# Fitting a nanobody to an Smr domain-containing protein

This site on an Smr domain-containing protein from a Planctomycetota bacterium posed a mixed chemical problem. A strand edge offered backbone hydrogen bonds, a neighboring helix presented a tryptophan, and the nonpolar surface between strand and helix was bordered by charges of both signs. All structures here were modelled, and all effects on binding were computed from them rather than measured.

Target sequence: MARGKQDRPWEAQLRVDLHGKNRETAIWATKQAVFDARRRGFTRLEVIVGRGLGTQDGKAILKPVVEKWLHGPEARAAGVRDAQPGPGGGTFRVSVTPPERTVGGS

Starting nanobody: QVQLQESGGGLVQPGGSLRLSCAASGDISNIIDIGWYRQSPGKQRELVATIYSGGATLHVYSVKGRFTISRENAKNAWYLQMNSLKPEDTGVYYCHAFEYDTPDSWGQGTQVTVSS

This is the structural model for those sequences.
Amino acid sequence: MARGKQDRPWEAQLRVDLHGKNRETAIWATKQAVFDARRRGFTRLEVIVGRGLGTQDGKAILKPVVEKWLHGPEARAAGVRDAQPGPGGGTFRVSVTPPERTVGGS
Amino acid sequence: QVQLQESGGGLVQPGGSLRLSCAASGDISNIIDIGWYRQSPGKQRELVATIYSGGATLHVYSVKGRFTISRENAKNAWYLQMNSLKPEDTGVYYCHAFEYDTPDSWGQGTQVTVSS
Repeated sequence: MARGKQDRPWEAQLRVDLHGKNRETAIWATKQAVFDARRRGFTRLEVIVGRGLGTQDGKAILKPVVEKWLHGPEARAAGVRDAQPGPGGGTFRVSVTPPERTVGGS
Repeated sequence: QVQLQESGGGLVQPGGSLRLSCAASGDISNIIDIGWYRQSPGKQRELVATIYSGGATLHVYSVKGRFTISRENAKNAWYLQMNSLKPEDTGVYYCHAFEYDTPDSWGQGTQVTVSS
């Protein structure tokens, strides 16, 4: 069964485009996108690390740096719940913790 | 607190293009991102796209491939290039700024109407 009514496939709500940025900018933007998503009530981001031309594929340049951050303790503390490679190898599918009202509700 | 002013809205045919502009004034030193929201009749304001100070962009999936946010640093101006416009894109488009330690700032909006 490709998709069931109760089987909610992962669908990006936001597309974050980091291609062509240096590594420091890409990490900073990833952090801000996670914060921004949680503040605005989004939980699923497609993060595009892109492909470079004529060198080591652009995704190879940004991919390991962004992947390391997404799986690290800072990302966990920021609210990243999961990060998996997307189809085609140039993206990450990032899930973040829902807004705070679901934590410690009364 | 930053002040935002939108321009560039109007009436356009389906399949057409439009470029919205947002000019920021006041204290812009604390801006984290500038973005666009839209509000269709009877609906809540929804995010369309945002651009971070380092130039990375964020777009909602529904405008993927059709809309592009950009900025022109020399003018403190931000743009939303809207291509392949559809009647569904009709609405009031608001410029929005997210800033350190302040509430979000909003422009007054510019009308976009996609109609034959």

Numbering runs sequentially along each chain, not by an antibody scheme. At the start, the binder's CDR2 lay along the target strand and reached across to the helix, flanked by CDR1, CDR3 and framework residues. Each mutant was made from the best design so far, called the parent.

## 1. Gly54Tyr and Gly55Asn

Together, Gly54Tyr and Gly55Asn in CDR2 were predicted to impair binding. Both glycines had grazed target Lys21, with Gly54 also near target Thr25, and the mutant could not be placed reliably. Added bulk or lost backbone freedom may have disturbed the loop.

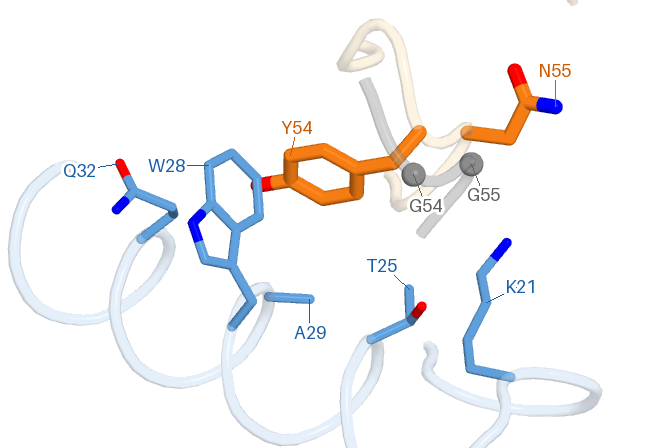
Gly54Tyr and Gly55Asn, with old side chains in gray, new ones in orange, and target residues including Lys21, Thr25 and Trp28 in blue. Each close-up shows one of several predicted models, with close polar atoms joined by dashes; the description keeps to bonds found in a majority of the models.

## 2. Tyr52Pro and Phe98Ile

The predicted effect of Tyr52Pro with Phe98Ile was strongly negative. In CDR2, Tyr52 had rested against target Trp28 and Gln32 and hydrogen-bonded to Asp36, while CDR3's Phe98 met target Phe35 and Arg39. No dependable complex emerged, perhaps because two rings facing the helix were lost at once.

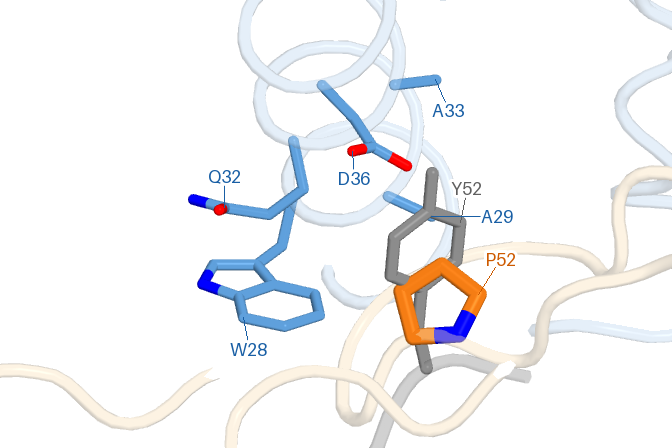
Tyr52Pro laid onto the parent's pose, with target Trp28, Gln32 and Asp36.

## 3. Asp33Gln

The Asp33Gln mutant was predicted to bind more weakly. Asp33 in CDR1 sat close to target Asp36, so a neutral amide might have relieved repulsion. Instead the binding geometry became uncertain, a result the contacts did not explain.

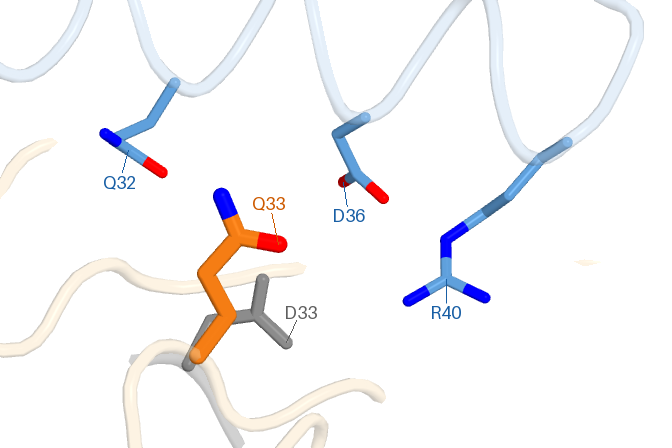
Asp33Gln overlaid on the parent's pose, with target Gln32, Asp36 and Arg40.

## 4. Asp33Pro

Asp33Pro was also predicted to impair binding. It removed the same charge near target Asp36 and again left the complex poorly defined. Proline may have strained CDR1, though that would not account for the glutamine result.

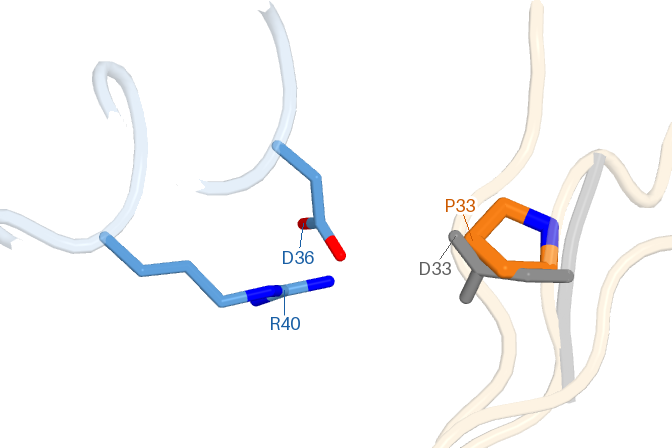
Asp33Pro laid onto the parent's pose, beside target Asp36 and Arg40.

## 5. His59Tyr

For His59Tyr in CDR2, the predicted effect was negative. His59 had shared a backbone hydrogen bond with target Arg15, which tyrosine could in principle also make. The mutant had no trustworthy placement, so the cause remained unclear.

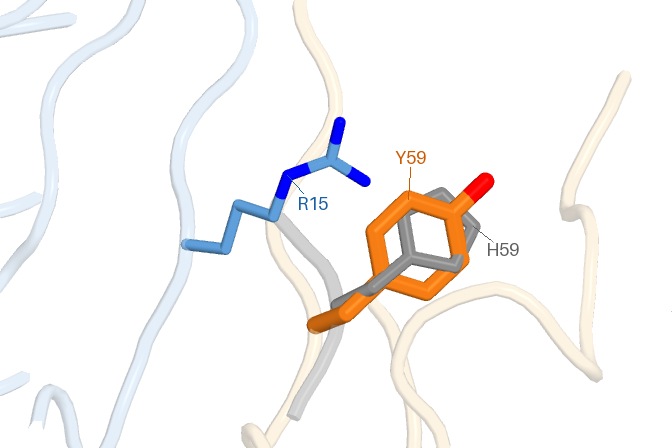
His59Tyr beside target Arg15.

## 6. Leu58Ala

Leu58Ala was predicted to impair binding. This CDR2 leucine had covered target Leu14, Val16 and Ala33, the nonpolar patch between strand and helix. Alanine was probably too short to do the same, and the mutant's position on the target was unresolved.

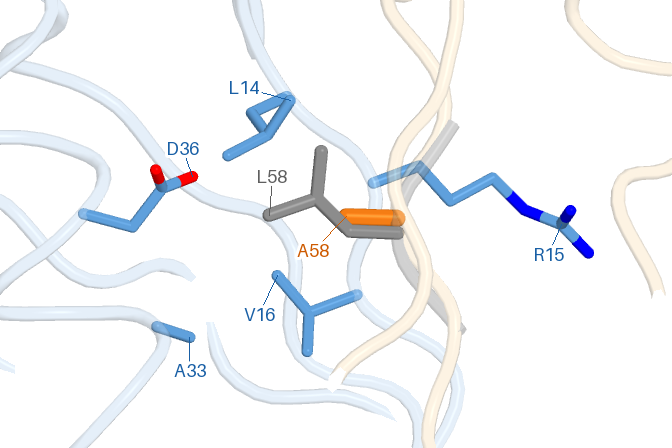
Leu58Ala with target Leu14, Val16 and Ala33.

## 7. Tyr52Phe and Ala56Phe

With Tyr52Phe and Ala56Phe, the nanobody was predicted to bind more weakly. The first change deleted the hydroxyl suited to bonding with target Asp36, and the second put a ring where alanine had just reached target Asp17, Leu18, Lys21 and Ala29. No reliable structure resulted, and either a lost bond or crowding could have been responsible.

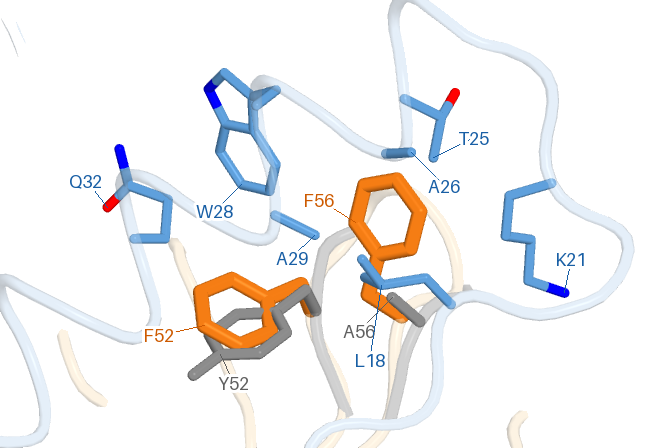
Tyr52Phe and Ala56Phe overlaid on the parent's pose, with target Leu18, Lys21, Trp28 and Gln32.

## 8. Gly54Val

Gly54Val was predicted to improve binding greatly. Where glycine had only skimmed target Lys21 and Thr25, valine settled against Thr25 and Trp28. Its compact, branched side chain probably buried nonpolar surface on the helix. This mutant replaced the starting design as the parent.

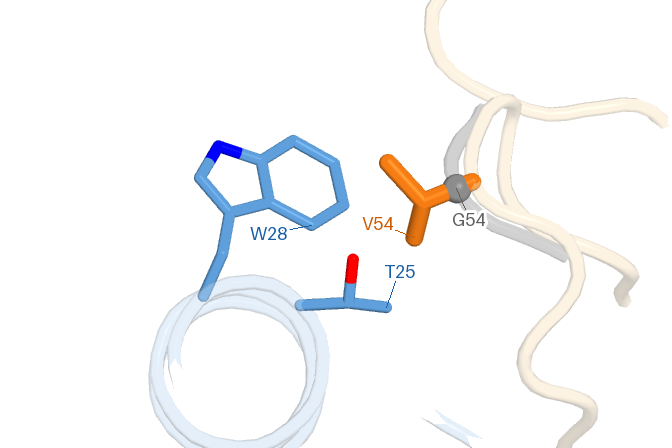
Gly54Val with target Thr25 and Trp28.

## 9. Leu58Ile

Leu58Ile left predicted binding essentially unchanged. Isoleucine met the same target residues as leucine, namely Leu14, Val16 and Ala33, suggesting that the patch accepted either branching pattern at this size. Leu58 was retained.

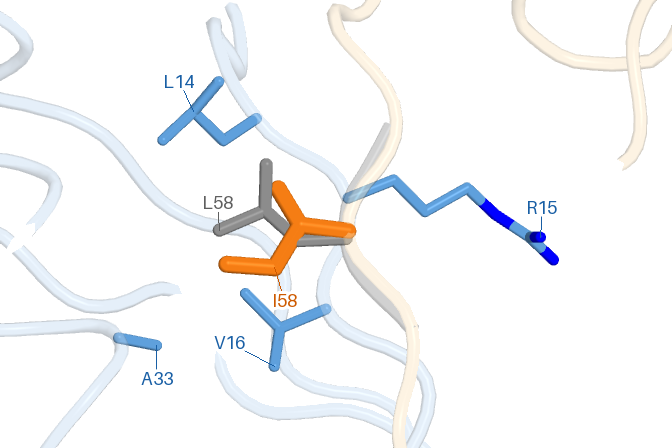
Leu58Ile with target Leu14, Val16 and Ala33.

## 10. Phe98Leu

The predicted effect of Phe98Leu was positive. In this parent, Phe98 made only glancing contact with target Arg39, and leucine found no lasting partner on the target. The contacts therefore did not explain the gain. Leu98 was carried forward alongside Val54.

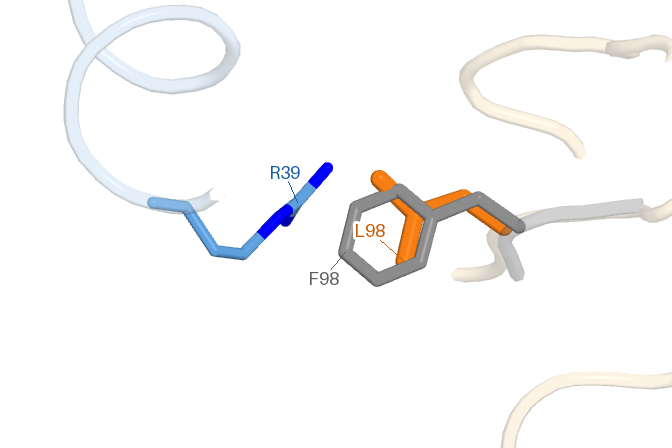
Phe98Leu near target Arg39.

## 11. Val54Gly and Tyr100Lys

The mutant combining Val54Gly and Tyr100Lys was predicted to bind more tightly. Restoring glycine traded valine's fit against target Thr25 and Trp28 for faint contact with Lys21 and Thr25. In CDR3, Tyr100 had brushed target Trp28, whereas lysine made no persistent contact.

Nothing in these contacts accounted for the gain. The earlier benefit of valine hinted at a contribution from Lys100, but that change was not tested alone. The new parent carried Gly54, Leu98 and Lys100.

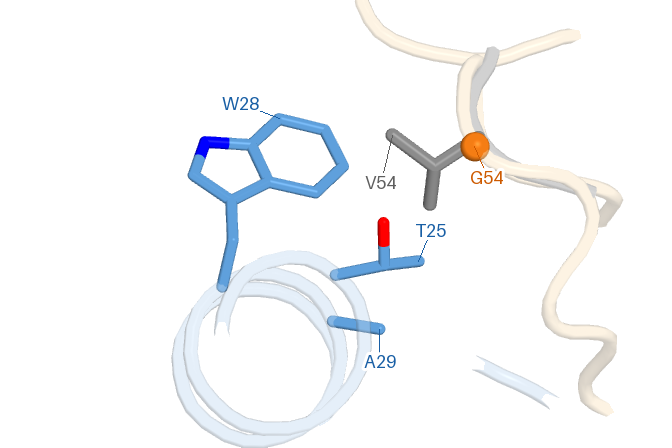
Val54Gly with target Thr25, Trp28 and Ala29.

## 12. Ile34Val and Ala56Val

Pairing Ile34Val with Ala56Val had a roughly neutral predicted effect. Neither side chain at CDR1 position 34 engaged the target consistently. Val56 pressed against target Leu18, Lys21 and Ala29, which alanine had scarcely reached, but the pair brought no net benefit and was not kept.

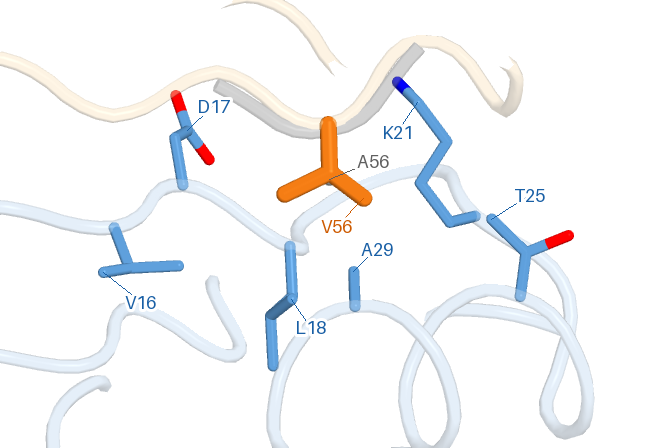
Ala56Val with target Leu18, Lys21 and Ala29.

## 13. Ile32Gln and Leu98Trp

Ile32Gln plus Leu98Trp was predicted to impair binding. Gln32 in CDR1 still lay against target Trp28, and binder Tyr52 gained contact with target Ala29. Leu98 had grazed target Arg39 in this parent, while tryptophan held no stable contact. A polar amide may have suited the target's indole less well than isoleucine, or the bulk at position 98 may have been costly.

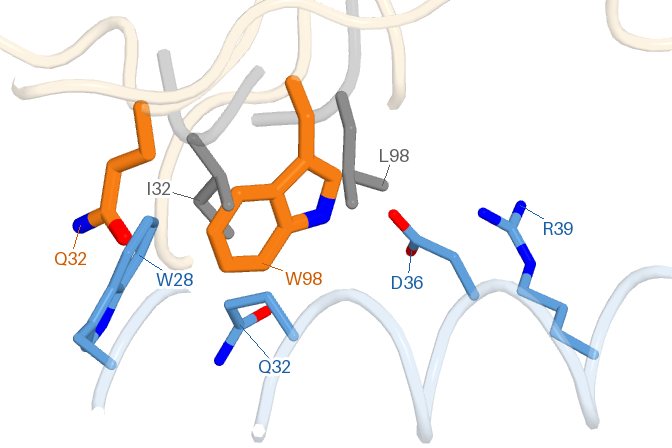
Ile32Gln and Leu98Trp with target Trp28, Gln32, Asp36 and Arg39.

## 14. Tyr52His

The Tyr52His mutant was predicted to bind far more weakly. Tyrosine had spanned target Trp28, Gln32 and Ala33 while hydrogen-bonding to Asp36, and with histidine no convincing arrangement was found. The smaller, more polar ring probably could not provide both the coverage and the reach. As a single change, this tied the loss directly to position 52.

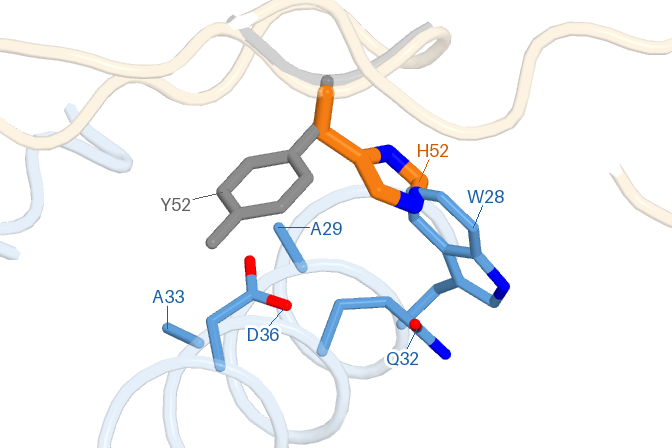
Tyr52His laid onto the parent's pose, with target Trp28, Gln32, Ala33 and Asp36.

## 15. Ser53Tyr and Leu58Glu

Ser53Tyr with Leu58Glu was predicted to impair binding severely. Ser53 in CDR2 had lightly touched target Trp28, and Leu58 had occupied the target's Leu14, Val16 and Ala33 patch. The mutant's orientation was uncertain. Burying a carboxylate in that patch would likely be expensive, although the larger residue at position 53 may also have contributed.

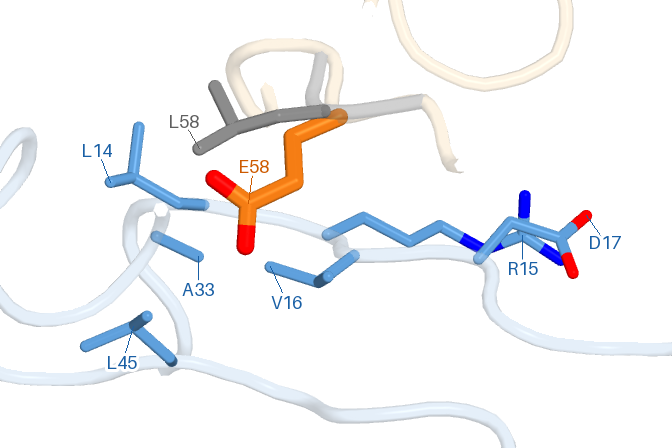
Leu58Glu overlaid on the parent's pose, with target Leu14, Val16, Ala33 and Leu45.

## 16. Ala56Val

On its own, Ala56Val made no appreciable difference to predicted binding. Valine again made fuller contact than alanine with target Leu18, Lys21 and Ala29. There was apparently room for a slightly larger side chain but no reward for filling it, so Ala56 stayed.

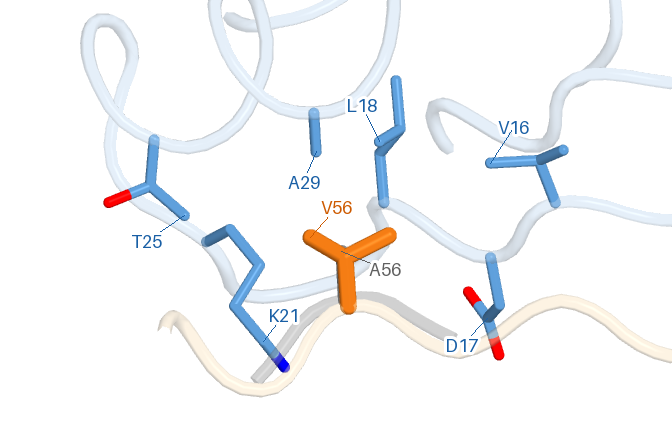
Ala56Val among target Val16, Leu18, Lys21 and Ala29.

## 17. Asp33Gly

The Asp33Gly mutant was predicted to bind about as well as the parent. Glycine removed the like charge near target Asp36 and made no regular contact itself, while binder Leu98 gained contact with target Gln32. Taken with the glutamine and proline mutants of an earlier parent, this suggested that the repulsion was not a major limitation. Asp33 was kept.

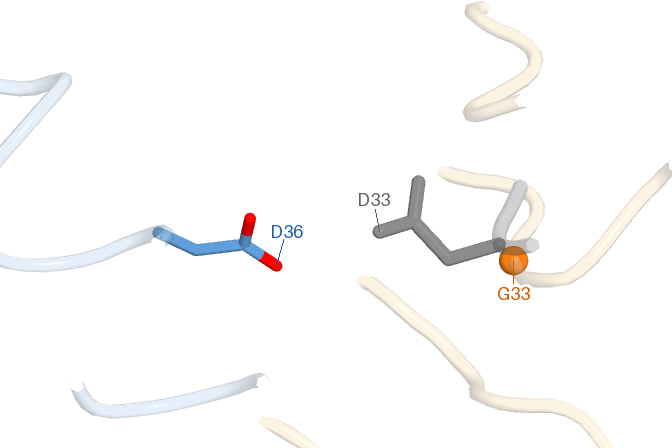
Asp33Gly near target Asp36.

## 18. Glu99Leu

The predicted effect of Glu99Leu was negligible. Neither residue at this CDR3 position maintained contact with the target, which probably explained why exchanging a charge for a hydrocarbon mattered so little. The change was not adopted.

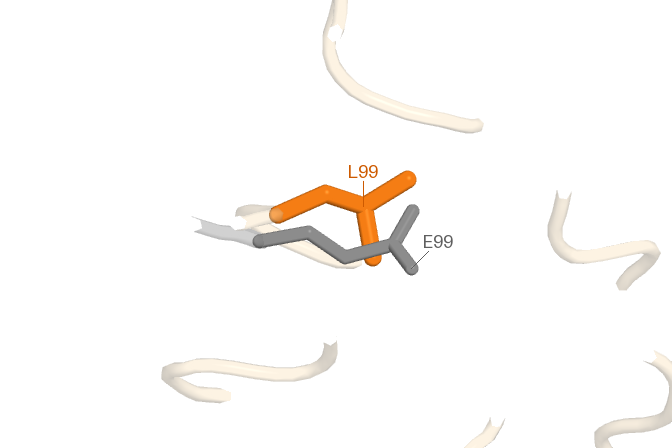
Glu99Leu, with no target residue close enough to be drawn.

## 19. Tyr52Arg and Leu58Tyr

Tyr52Arg and Leu58Tyr together had a strongly negative predicted effect. Arginine might have paired with target Asp36, but it removed the ring lying against Trp28, Gln32 and Ala33. Tyrosine at position 58 may have been too large or polar for the patch around target Leu14 and Val16. The complex could not be modelled with confidence, and the two effects could not be separated.

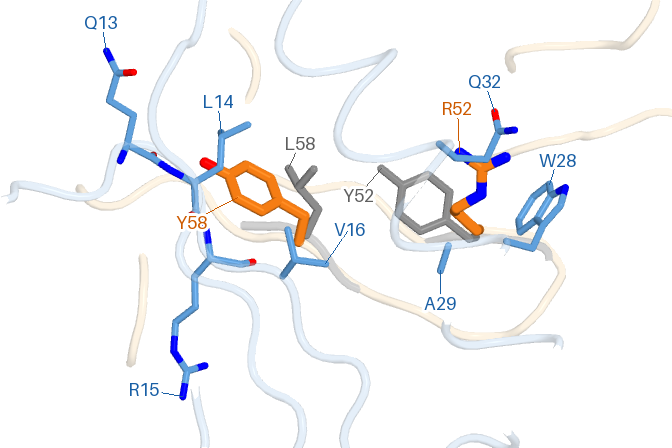
Tyr52Arg and Leu58Tyr laid onto the parent's pose, with target Leu14, Val16, Trp28 and Gln32.

## The final design

The best design overall was mutant 11, which differed from the start only by Phe98Leu and Tyr100Lys. It was predicted to bind far more tightly than the starting nanobody, and its interface was modelled with confidence.

Final sequence: QVQLQESGGGLVQPGGSLRLSCAASGDISNIIDIGWYRQSPGKQRELVATIYSGGATLHVYSVKGRFTISRENAKNAWYLQMNSLKPEDTGVYYCHALEKDTPDSWGQGTQVTVSS

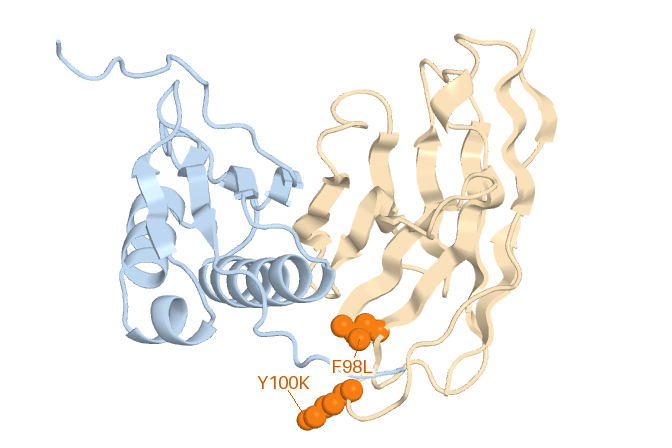
The whole final complex, with the target in pale blue, the binder in pale orange, and the Phe98Leu and Tyr100Lys side chains as orange spheres.

## What this target wants from a binder

The predictions favored an interface built around CDR2. Binder position 52 was best served by tyrosine, with its ring against the helix and a hydrogen bond to target Asp36. Position 58 suited a medium-sized aliphatic residue, leucine or isoleucine, over target Leu14, Val16 and Ala33.

Along the strand, binder Thr57, His59 and Tyr61 formed backbone hydrogen bonds with target Asp17, Arg15 and Gln13, respectively. Framework Tyr37 and Tyr61 added hydrogen bonds to target Arg40 and Glu46, and binder Ile32 leaned on target Trp28. Of these supporting positions, only 59 was changed alone, and histidine was preferred to tyrosine.

Elsewhere, the predictions favored compact residues in the CDR2 loop. Valine at 54 helped greatly in the starting background, although the final design had glycine, and position 56 accepted alanine or valine. In CDR3 they favored the design with Leu98 and Lys100, for reasons the contacts did not reveal.

The predictions argued against replacing Tyr52 or shrinking Leu58. On the weaker evidence of paired changes, they also disfavored a charge or ring at 58 and large aromatics at 53, 54 or 56. Removing the like charge at binder Asp33 brought no predicted gain with any replacement tried.